The target is the DUF3343 domain-containing protein from Coprothermobacter proteolyticus.

Target sequence: MEQHSTSGYYLITFPSVHHAMAFEDKARNGPLVFQLIPVPREISSSCGVAAKVQHITKEELLQLLREYNLSFSGVYFYADDGFSKPQRVL

Starting nanobody, numbered sequentially rather than by an antibody scheme: QVQLQESGGGLVQAGGSLRLSCAASGSTSNIVNMGWYRQAPGKQRELVAHSDREGKAIYADSVKGRFTISRDNAKNTVYLQMNSLKPEDTAVYYCNAVVRLSRSERTRYWGQGTQVTVSS

Backbone model:
Amino acid sequence: MEQHSTSGYYLITFPSVHHAMAFEDKARNGPLVFQLIPVPREISSSCGVAAKVQHITKEELLQLLREYNLSFSGVYFYADDGFSKPQRVL
Amino acid sequence: QVQLQESGGGLVQAGGSLRLSCAASGSTSNIVNMGWYRQAPGKQRELVAHSDREGKAIYADSVKGRFTISRDNAKNTVYLQMNSLKPEDTAVYYCNAVVRLSRSERTRYWGQGTQVTVSS
């Protein structure tokens, strides 16, 4: 039986740096709690920018991505349990 | 550092109207966004509406045309005018504020919620 809420954060990846900057511009004064960071090596071997999003459920994040009409290439969940690998959720 | 107090909830007949208020206190100069979420029993919390400091608003599709978010900057208060209410709008409504802590760090504050019940 899976838990409904696992502590952790989401990582949004983008097709290009330009898409990441467009995300930042649209989300700058929005409801998301986010920080731009380098894409982790385990997700992509190429350089890039990702958005780390905290304090949100999967369902809230997906609603906000849809409502903002934000472009992205993937969404990953990072659990705070110290054991789990990131899981692609989109 | 920011405290949010909702008011204006209650019981109303379908088709009726309510106006919710959320007063912010504390370190309000760093608030970049305020908004409303709702949670019905057994459901996930969902976005209803939010507004930035300049008044740019975004709404969930389910409330567009019926709900209006507005702001009184002098009172650090955000409002949600809810018209043409439906039983499906029944939920606890939570005020939310996004606060910038630094150039690269943000956090969220939540109010305690106010119940809205729409009878058929």
């Amino acid at each position: 039986m899976e838990q409904h809420s696992t502590s952790g954060y989401y990582l949004i990846t983008f097709p290009s740096v330009h898409h990441a900057m467009a995300f930042e511009d649209k989300a700058r004064n929005g409801p998301l709690v986010f920080q731009l960071i380098p894409v982790p090596r385990e997700i992509s071997s190429s350089c890039g920018v990702a958005a780390k999003v905290q304090h949100i459920t999967k369902e809230e994040l997906l609603q906000l991505l849809r409502e903002y009409n934000l472009s992205f290439s993937g969404v990953y969940f990072y659990a705070d349990d110290g054991f789990s690998k990131p899981q692609r959720v989109l | 550092q920011v405290q949010l107090q909702e008011s204006g909830g209650g019981l109303v007949q379908a088709g009726g109207s309510l106006r919710l208020s959320c007063a912010a206190s504390g370190s309000t100069s760093n608030i970049v966004n305020m908004g409303w979420y709702r949670q019905a029993p057994g459901k996930q919390r969902e976005l209803v509406a939010h507004s930035d400091r300049e008044g740019k608003a975004i709404y969930a599709d389910s409330v567009k045309g019926r709900f209006t978010i507005s702001r009184d900057n002098a009172k650090n208060t955000v409002y949600l005018q809810m018209n043409s209410l439906k039983p499906e709008d029944t939920a606890v409504y939570y005020c939310n504020a996004v606060v910038r802590l630094s150039r690269s760090e943000r956090t969220r504050y939540w109010g305690q919620g106010t119940q809205v019940t729409v009878s058929s």

All structures and binding changes described here are computational predictions, not experimental observations.

What does Y59D, in CDR2, do to the starting nanobody?

Prediction: Predicted binding is about the same. Tyr59 only grazes the target's Glu67, and aspartate makes no lasting contact, so there is probably little to lose. The starting design remains the running best.

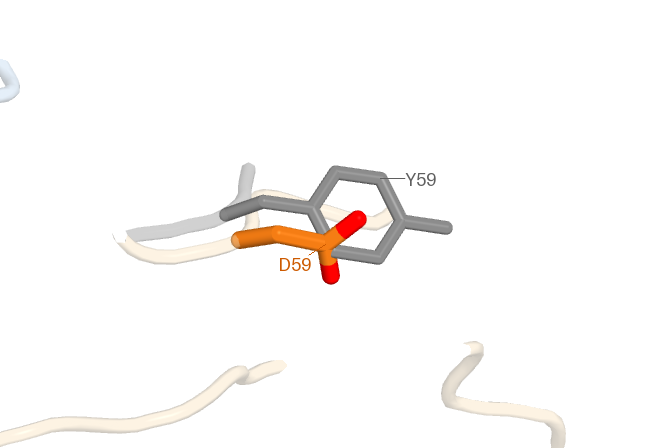
Close-up of Y59D, with the old side chain gray and the new one orange; target residues, blue where drawn, are too distant to appear. Dashes in these pictures mark polar contacts in a single prediction; the text follows the consensus of the predictions, so the two can differ.

How does the CDR3 mutant R106Q/T107N/R108K compare?

Prediction: It is predicted to bind more tightly and becomes the running best. Gln106 hydrogen-bonds to the target's backbone at Phe34, whereas arginine reaches Arg28. Asn107 stays peripheral. Lys108 preserves arginine's links to the target: packing against Val33, a hydrogen bond to the His55 backbone and a salt bridge with Glu60. Elsewhere, binder Arg103 pairs with target Glu24, while binder His50 loses target Tyr68. No single mutation can take the credit.

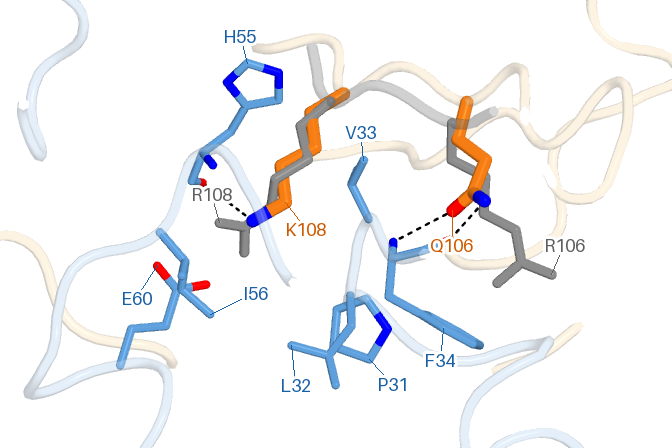
R108K and R106Q, with target residues including Val33, Phe34, His55 and Glu60.

What happens with N33Y in CDR1?

Prediction: The predicted effect is strongly negative. Asn33 hydrogen-bonds to the backbone of target Asn29 and nestles against the loop from Asn29 to Pro31. A bulky ring may not fit there, but the mutant cannot be placed reliably, so its contacts are unknown.

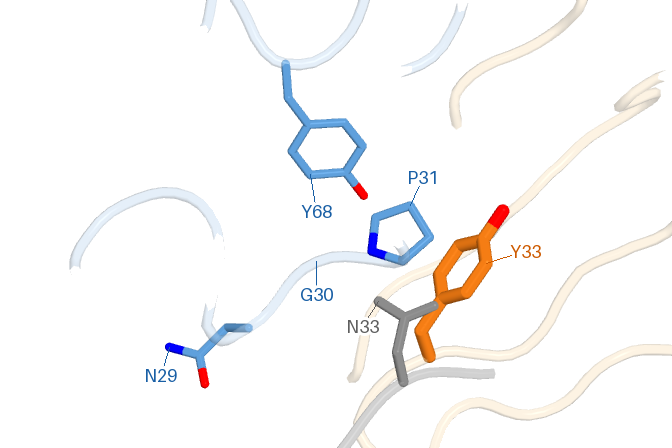
N33Y beside target Asn29, Gly30, Pro31 and Tyr68.

How does N33G/H50M/V98I, which alters each CDR, fare?

Prediction: Predicted binding is much weaker, and the pose shifts. Gly33 gives up asparagine's hold on the target loop. Met50 and Ile98 still meet target Pro31, with Ile98 also reaching target Val33, but framework Leu47 leaves target Leu64. Losing the side chain at position 33 is a plausible cause, though the mutations are not separated.

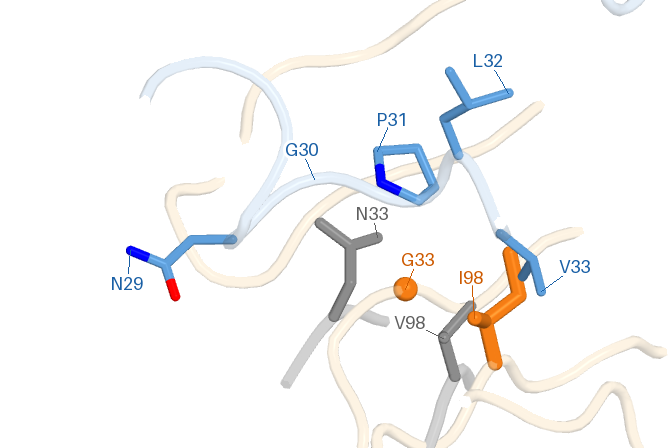
V98I and N33G along target residues Asn29 to Val33.

What follows from N33S/I58L, in CDR1 and CDR2?

Prediction: The pair is expected to help and is carried into the running best. Ser33 hydrogen-bonds to the target backbone at Gly30 in place of Asn29. Leu58 keeps isoleucine's contacts with target Glu67 and Tyr68 and adds Pro31. A compact hydroxyl group and a differently branched hydrocarbon may together fit this loop better, even though some CDR3 contacts, including the Arg103 salt bridge, disappear.

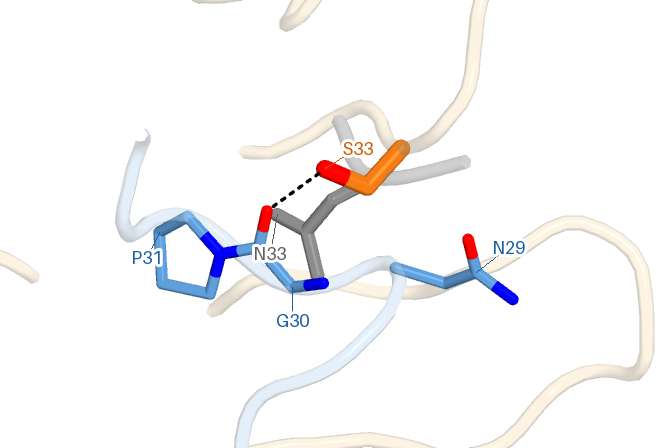
N33S next to target Asn29, Gly30 and Pro31.

What is the effect of S33N/Y59N/Q106E?

Prediction: This mutant is predicted to bind more weakly. Asn33 bonds to the target's Asn29 backbone again, Asn59 stays at the margin, and Glu106 rests on target Val33 as glutamine does. Binder Asp52 and Leu58 lose their packing against target Asn29 and Pro31, respectively, while binder His50 regains target Tyr68. These mixed changes point to no clear cause.

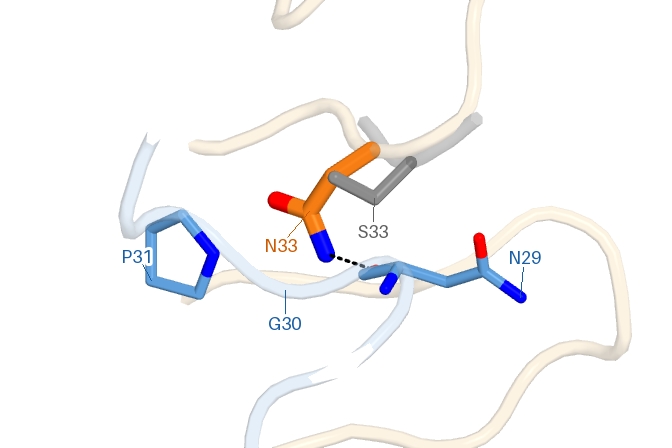
S33N with target Asn29, Gly30 and Pro31.

What does Y59V do in CDR2?

Prediction: The predicted effect is positive, and Val59 joins the running best. Like tyrosine, valine only brushes target Glu67. The hydrogen bond from binder Ser33 moves along the target backbone from Gly30 to Asn29, but the contacts do not really explain the gain.

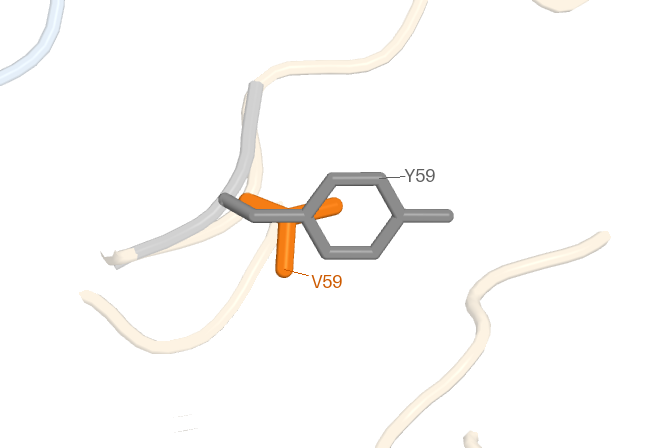
Y59V, with no target residue near enough to draw.

How does L58I/N107Q, in CDR2 and CDR3, compare with the running best?

Prediction: Predicted binding is weaker. Ile58 touches the same target residues as leucine. In the running best, Asn107 now lies against target His55 and hydrogen-bonds to it, whereas the longer Gln107 finds no stable partner. Neighboring Lys108 also loses its bond to the His55 backbone, suggesting that the cost arises in CDR3.

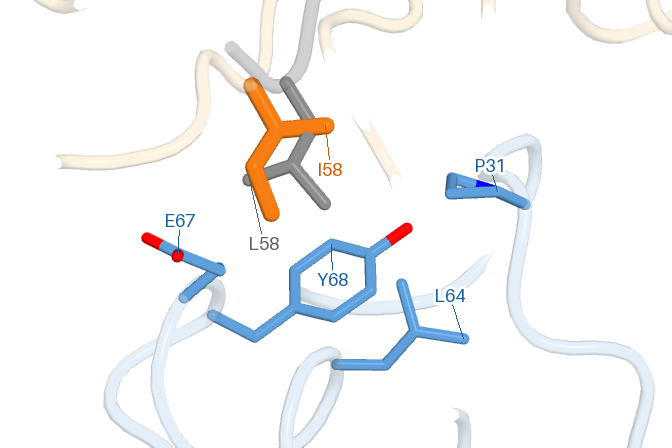
L58I among target Pro31, Leu64, Glu67 and Tyr68.

What about L58P/S104H/N107T, in the same loops?

Prediction: The combination is expected to hurt. Pro58 only skims target Pro31, giving up leucine's packing there and against Glu67 and Tyr68. His104, like serine, hardly meets target Gln35. Thr107 keeps a hydrogen bond to target His55 without packing against it. Reduced packing at positions 58 and 107 is a reasonable explanation.

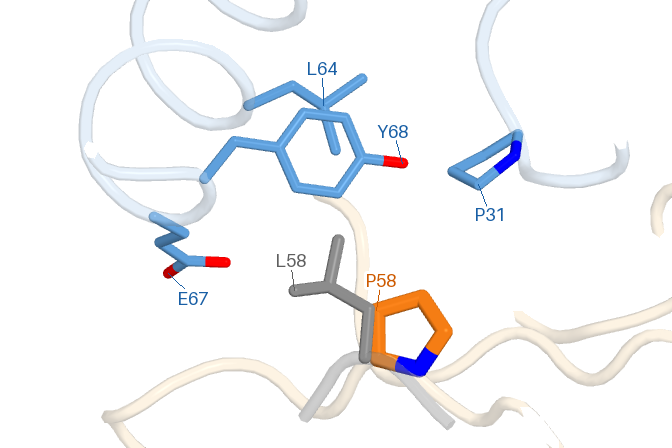
L58P with target Pro31, Leu64, Glu67 and Tyr68.

How does the CDR2 pair K56R/V59T behave?

Prediction: Predicted binding is essentially unchanged, so the running best stays. Lys56 hydrogen-bonds to the backbone of target Lys26, while Arg56 instead sits near the like charge of target Arg28. Thr59 remains marginal, and binder Leu58 slips off target Pro31. The contacts do not explain why these changes are tolerated.

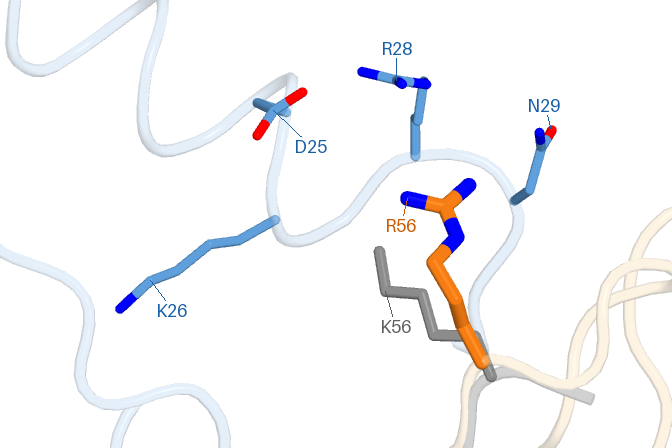
K56R near target Asp25, Lys26, Arg28 and Asn29.

What results from V59T/V98I, in CDR2 and CDR3?

Prediction: The mutant is predicted to bind far more weakly. Val98 lies against target Pro31 and Val33, but Ile98 keeps only Pro31, and binder Asn107 stops packing against target His55. Thr59 just grazes target Glu67. Since threonine is tolerated in the previous mutant, isoleucine's extra bulk is the likelier cause, although it is not tested alone.

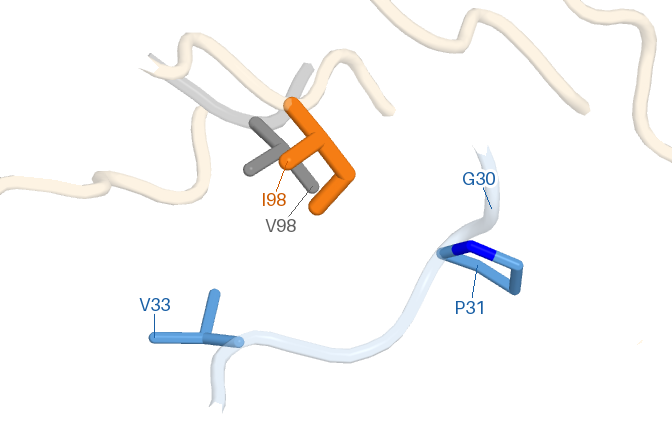
V98I beside target Gly30, Pro31 and Val33.

What does L58K do by itself?

Prediction: It is expected to hurt greatly. Leu58 sits against target Pro31, Glu67 and Tyr68, where the proline and tyrosine rings offer nonpolar surface. A charged side chain probably suits that patch poorly despite the nearby glutamate. This is tentative, because no dependable pose emerges for the mutant.

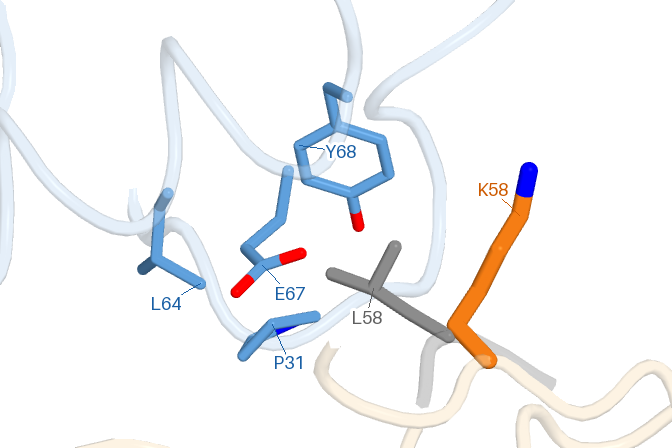
L58K laid onto the earlier design's pose, with target Pro31, Leu64, Glu67 and Tyr68.

How does L58F/R100S/N107Q turn out?

Prediction: Predicted binding is far weaker, with a changed pose. Phe58 leaves leucine's patch for target Gln63 and Leu64, and Gln107 loses target His55. CDR3 position 100 has no lasting contact before or after. Binder Ser33 and Tyr37 also lose their hydrogen bonds to target Asn29 and Glu60. Both the larger ring and the lost His55 contact may contribute.

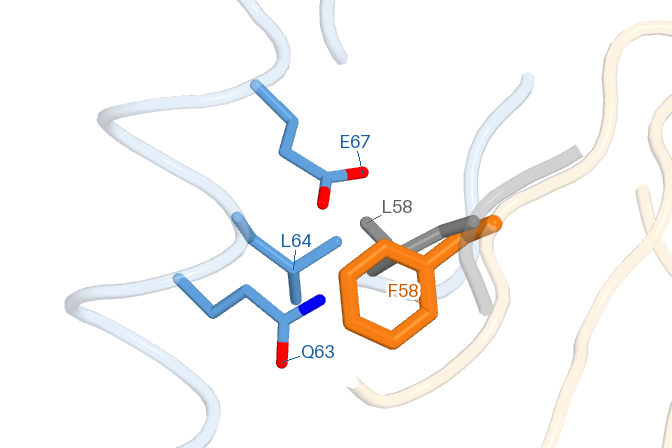
L58F with target Gln63, Leu64 and Glu67, the old binder laid onto the new pose.

What is the effect of K108Q in CDR3?

Prediction: The predicted effect is large and negative. Gln108 still touches target Val33, but lacks lysine's salt bridge to target Glu60 and its contacts with His55. The nanobody shifts, and framework Tyr37 also parts from Glu60. A positive charge at position 108 appears to anchor this side of the interface.

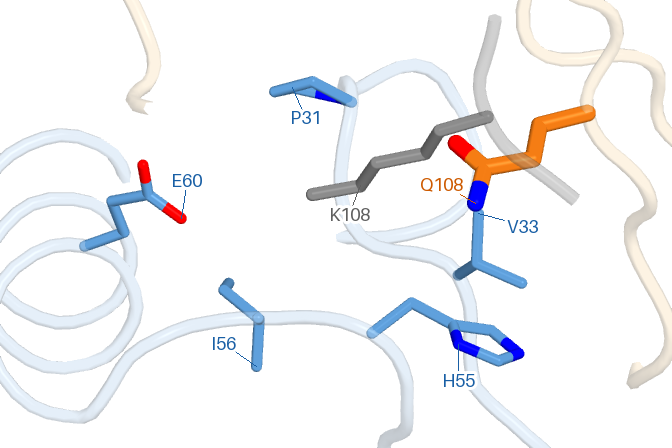
K108Q with target Pro31, Val33, His55, Ile56 and Glu60.

What happens with S33D/L58K/N107E?

Prediction: This mutant is predicted to bind much more weakly, and it moves on the target. Asp33 meets target Gly30 and Pro31 but loses serine's bond to the Asn29 backbone, perhaps because a carboxylate cannot donate a hydrogen bond. Lys58 retains only target Glu67, and Glu107 loses target His55. Each new charge comes with a lost contact, so the blame cannot be assigned to one.

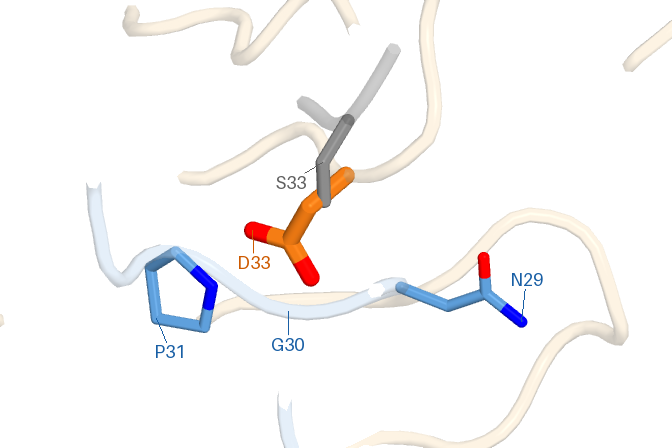
S33D against target Asn29, Gly30 and Pro31.

How does the charge reversal K108E fare?

Prediction: It is expected to hurt severely. Glu108 keeps contact with target Val33 and hydrogen-bonds to target His55, but the salt bridge with Glu60 is gone and the pose changes. Together with K108Q, this suggests that polarity alone cannot replace a cation facing the target's glutamate.

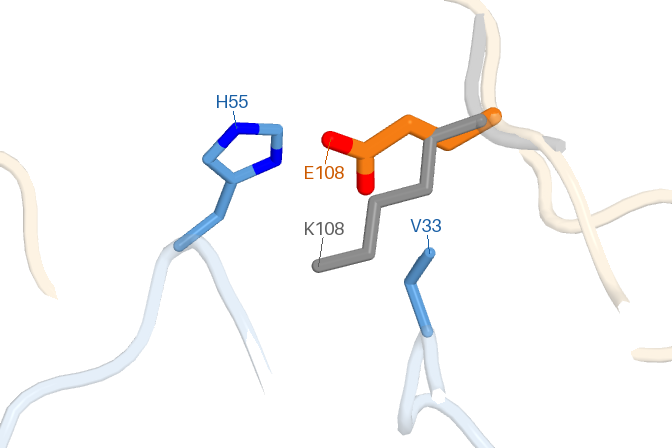
K108E with target Val33 and His55, the old binder laid onto the new pose.

What does K56N/Q106I, in CDR2 and CDR3, do?

Prediction: Predicted binding is much weaker. The shorter Asn56 no longer reaches the backbone of target Lys26. Ile106 keeps glutamine's contact with target Val33, but binder Asn107 and Lys108 each lose part of their hold on target His55. Isoleucine's branching near the backbone may disturb CDR3, though its effect cannot be separated from that of K56N.

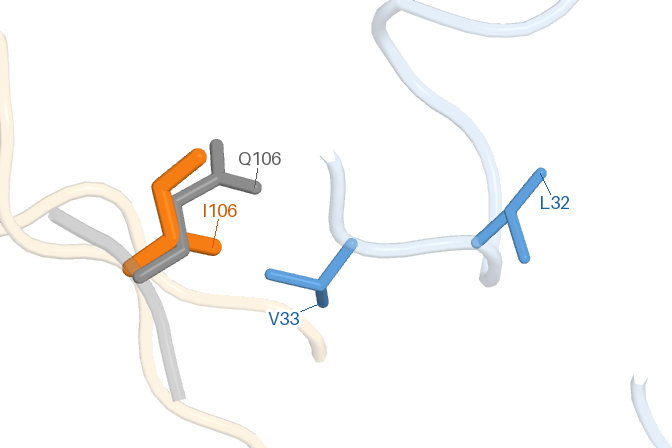
Q106I beside target Leu32 and Val33.

What follows from N107L alone?

Prediction: The predicted effect is strongly negative. Leucine is close to asparagine in size, but its side chain cannot hydrogen-bond, and it makes no lasting contact with target His55. Binder Ser33, Leu58 and Val98 also lose contacts. New polar links from binder Arg100, Arg103 and Gln106 apparently do not compensate.

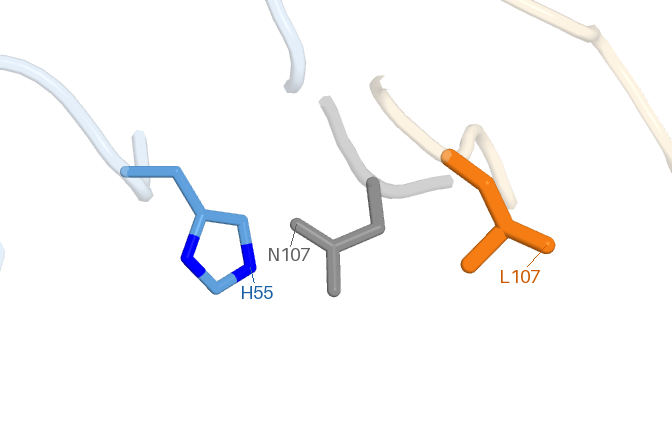
N107L next to target His55.

What does N107Q do on its own?

Prediction: The mutant is predicted to bind far more weakly. Glutamine carries the same amide one carbon farther out, yet loses both the hydrogen bond and the packing with target His55. Binder Ser33 also loses its backbone bond to target Asn29. Length therefore seems to matter here as well as polarity. The contacts leave unexplained why L58I/N107Q has a milder predicted cost.

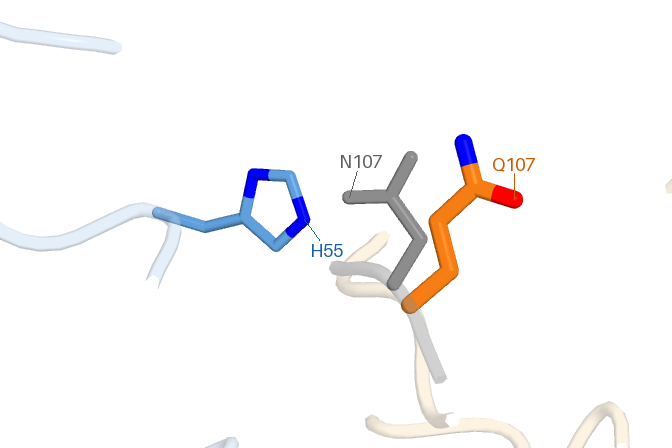
N107Q next to target His55.

The best design overall carries N33S/I58L/Y59V/R106Q/T107N/R108K. It has a confidently modelled interface and is predicted to bind far more tightly than the starting nanobody.

Final sequence: QVQLQESGGGLVQAGGSLRLSCAASGSTSNIVSMGWYRQAPGKQRELVAHSDREGKALVADSVKGRFTISRDNAKNTVYLQMNSLKPEDTAVYYCNAVVRLSRSEQNKYWGQGTQVTVSS

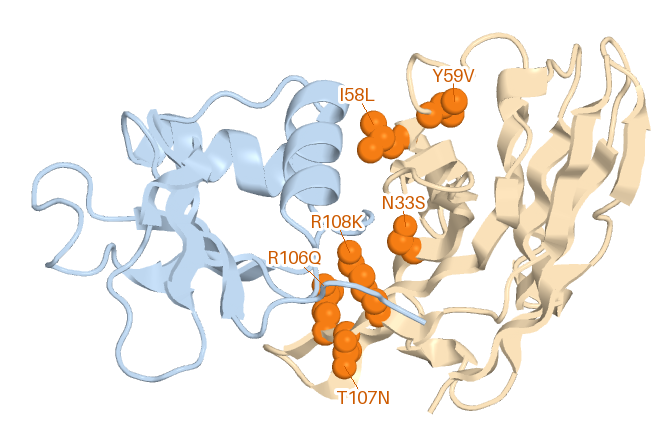
The whole final complex, with the target pale blue, the binder pale orange and side chains that differ from the start as orange spheres.

Against this target, the predictions most clearly favor a positive side chain at binder position 108, facing target Glu60, and a short polar asparagine at 107, facing target His55. Along the target's stretch from Asn29 to Val33, they favor a small hydrogen-bond donor such as serine at binder position 33 and, less certainly, valine at 98 and glutamine at 106. Leucine at 58 suits the patch formed by target Pro31, Glu67 and Tyr68, and valine is preferred at 59 despite little direct contact. The unmutated framework also takes part, with Tyr37, Gln44, Arg45, Leu47 and Asp61 lining the target helix from Glu59 to Glu67.

The predictions disfavor removing or reversing the charge at 108, placing a longer or nonpolar side chain at 107, and using tyrosine at 33 or lysine at 58. On the weaker evidence of combined mutations, they also argue against glycine or aspartate at 33, proline or phenylalanine at 58, and isoleucine at 98 or 106.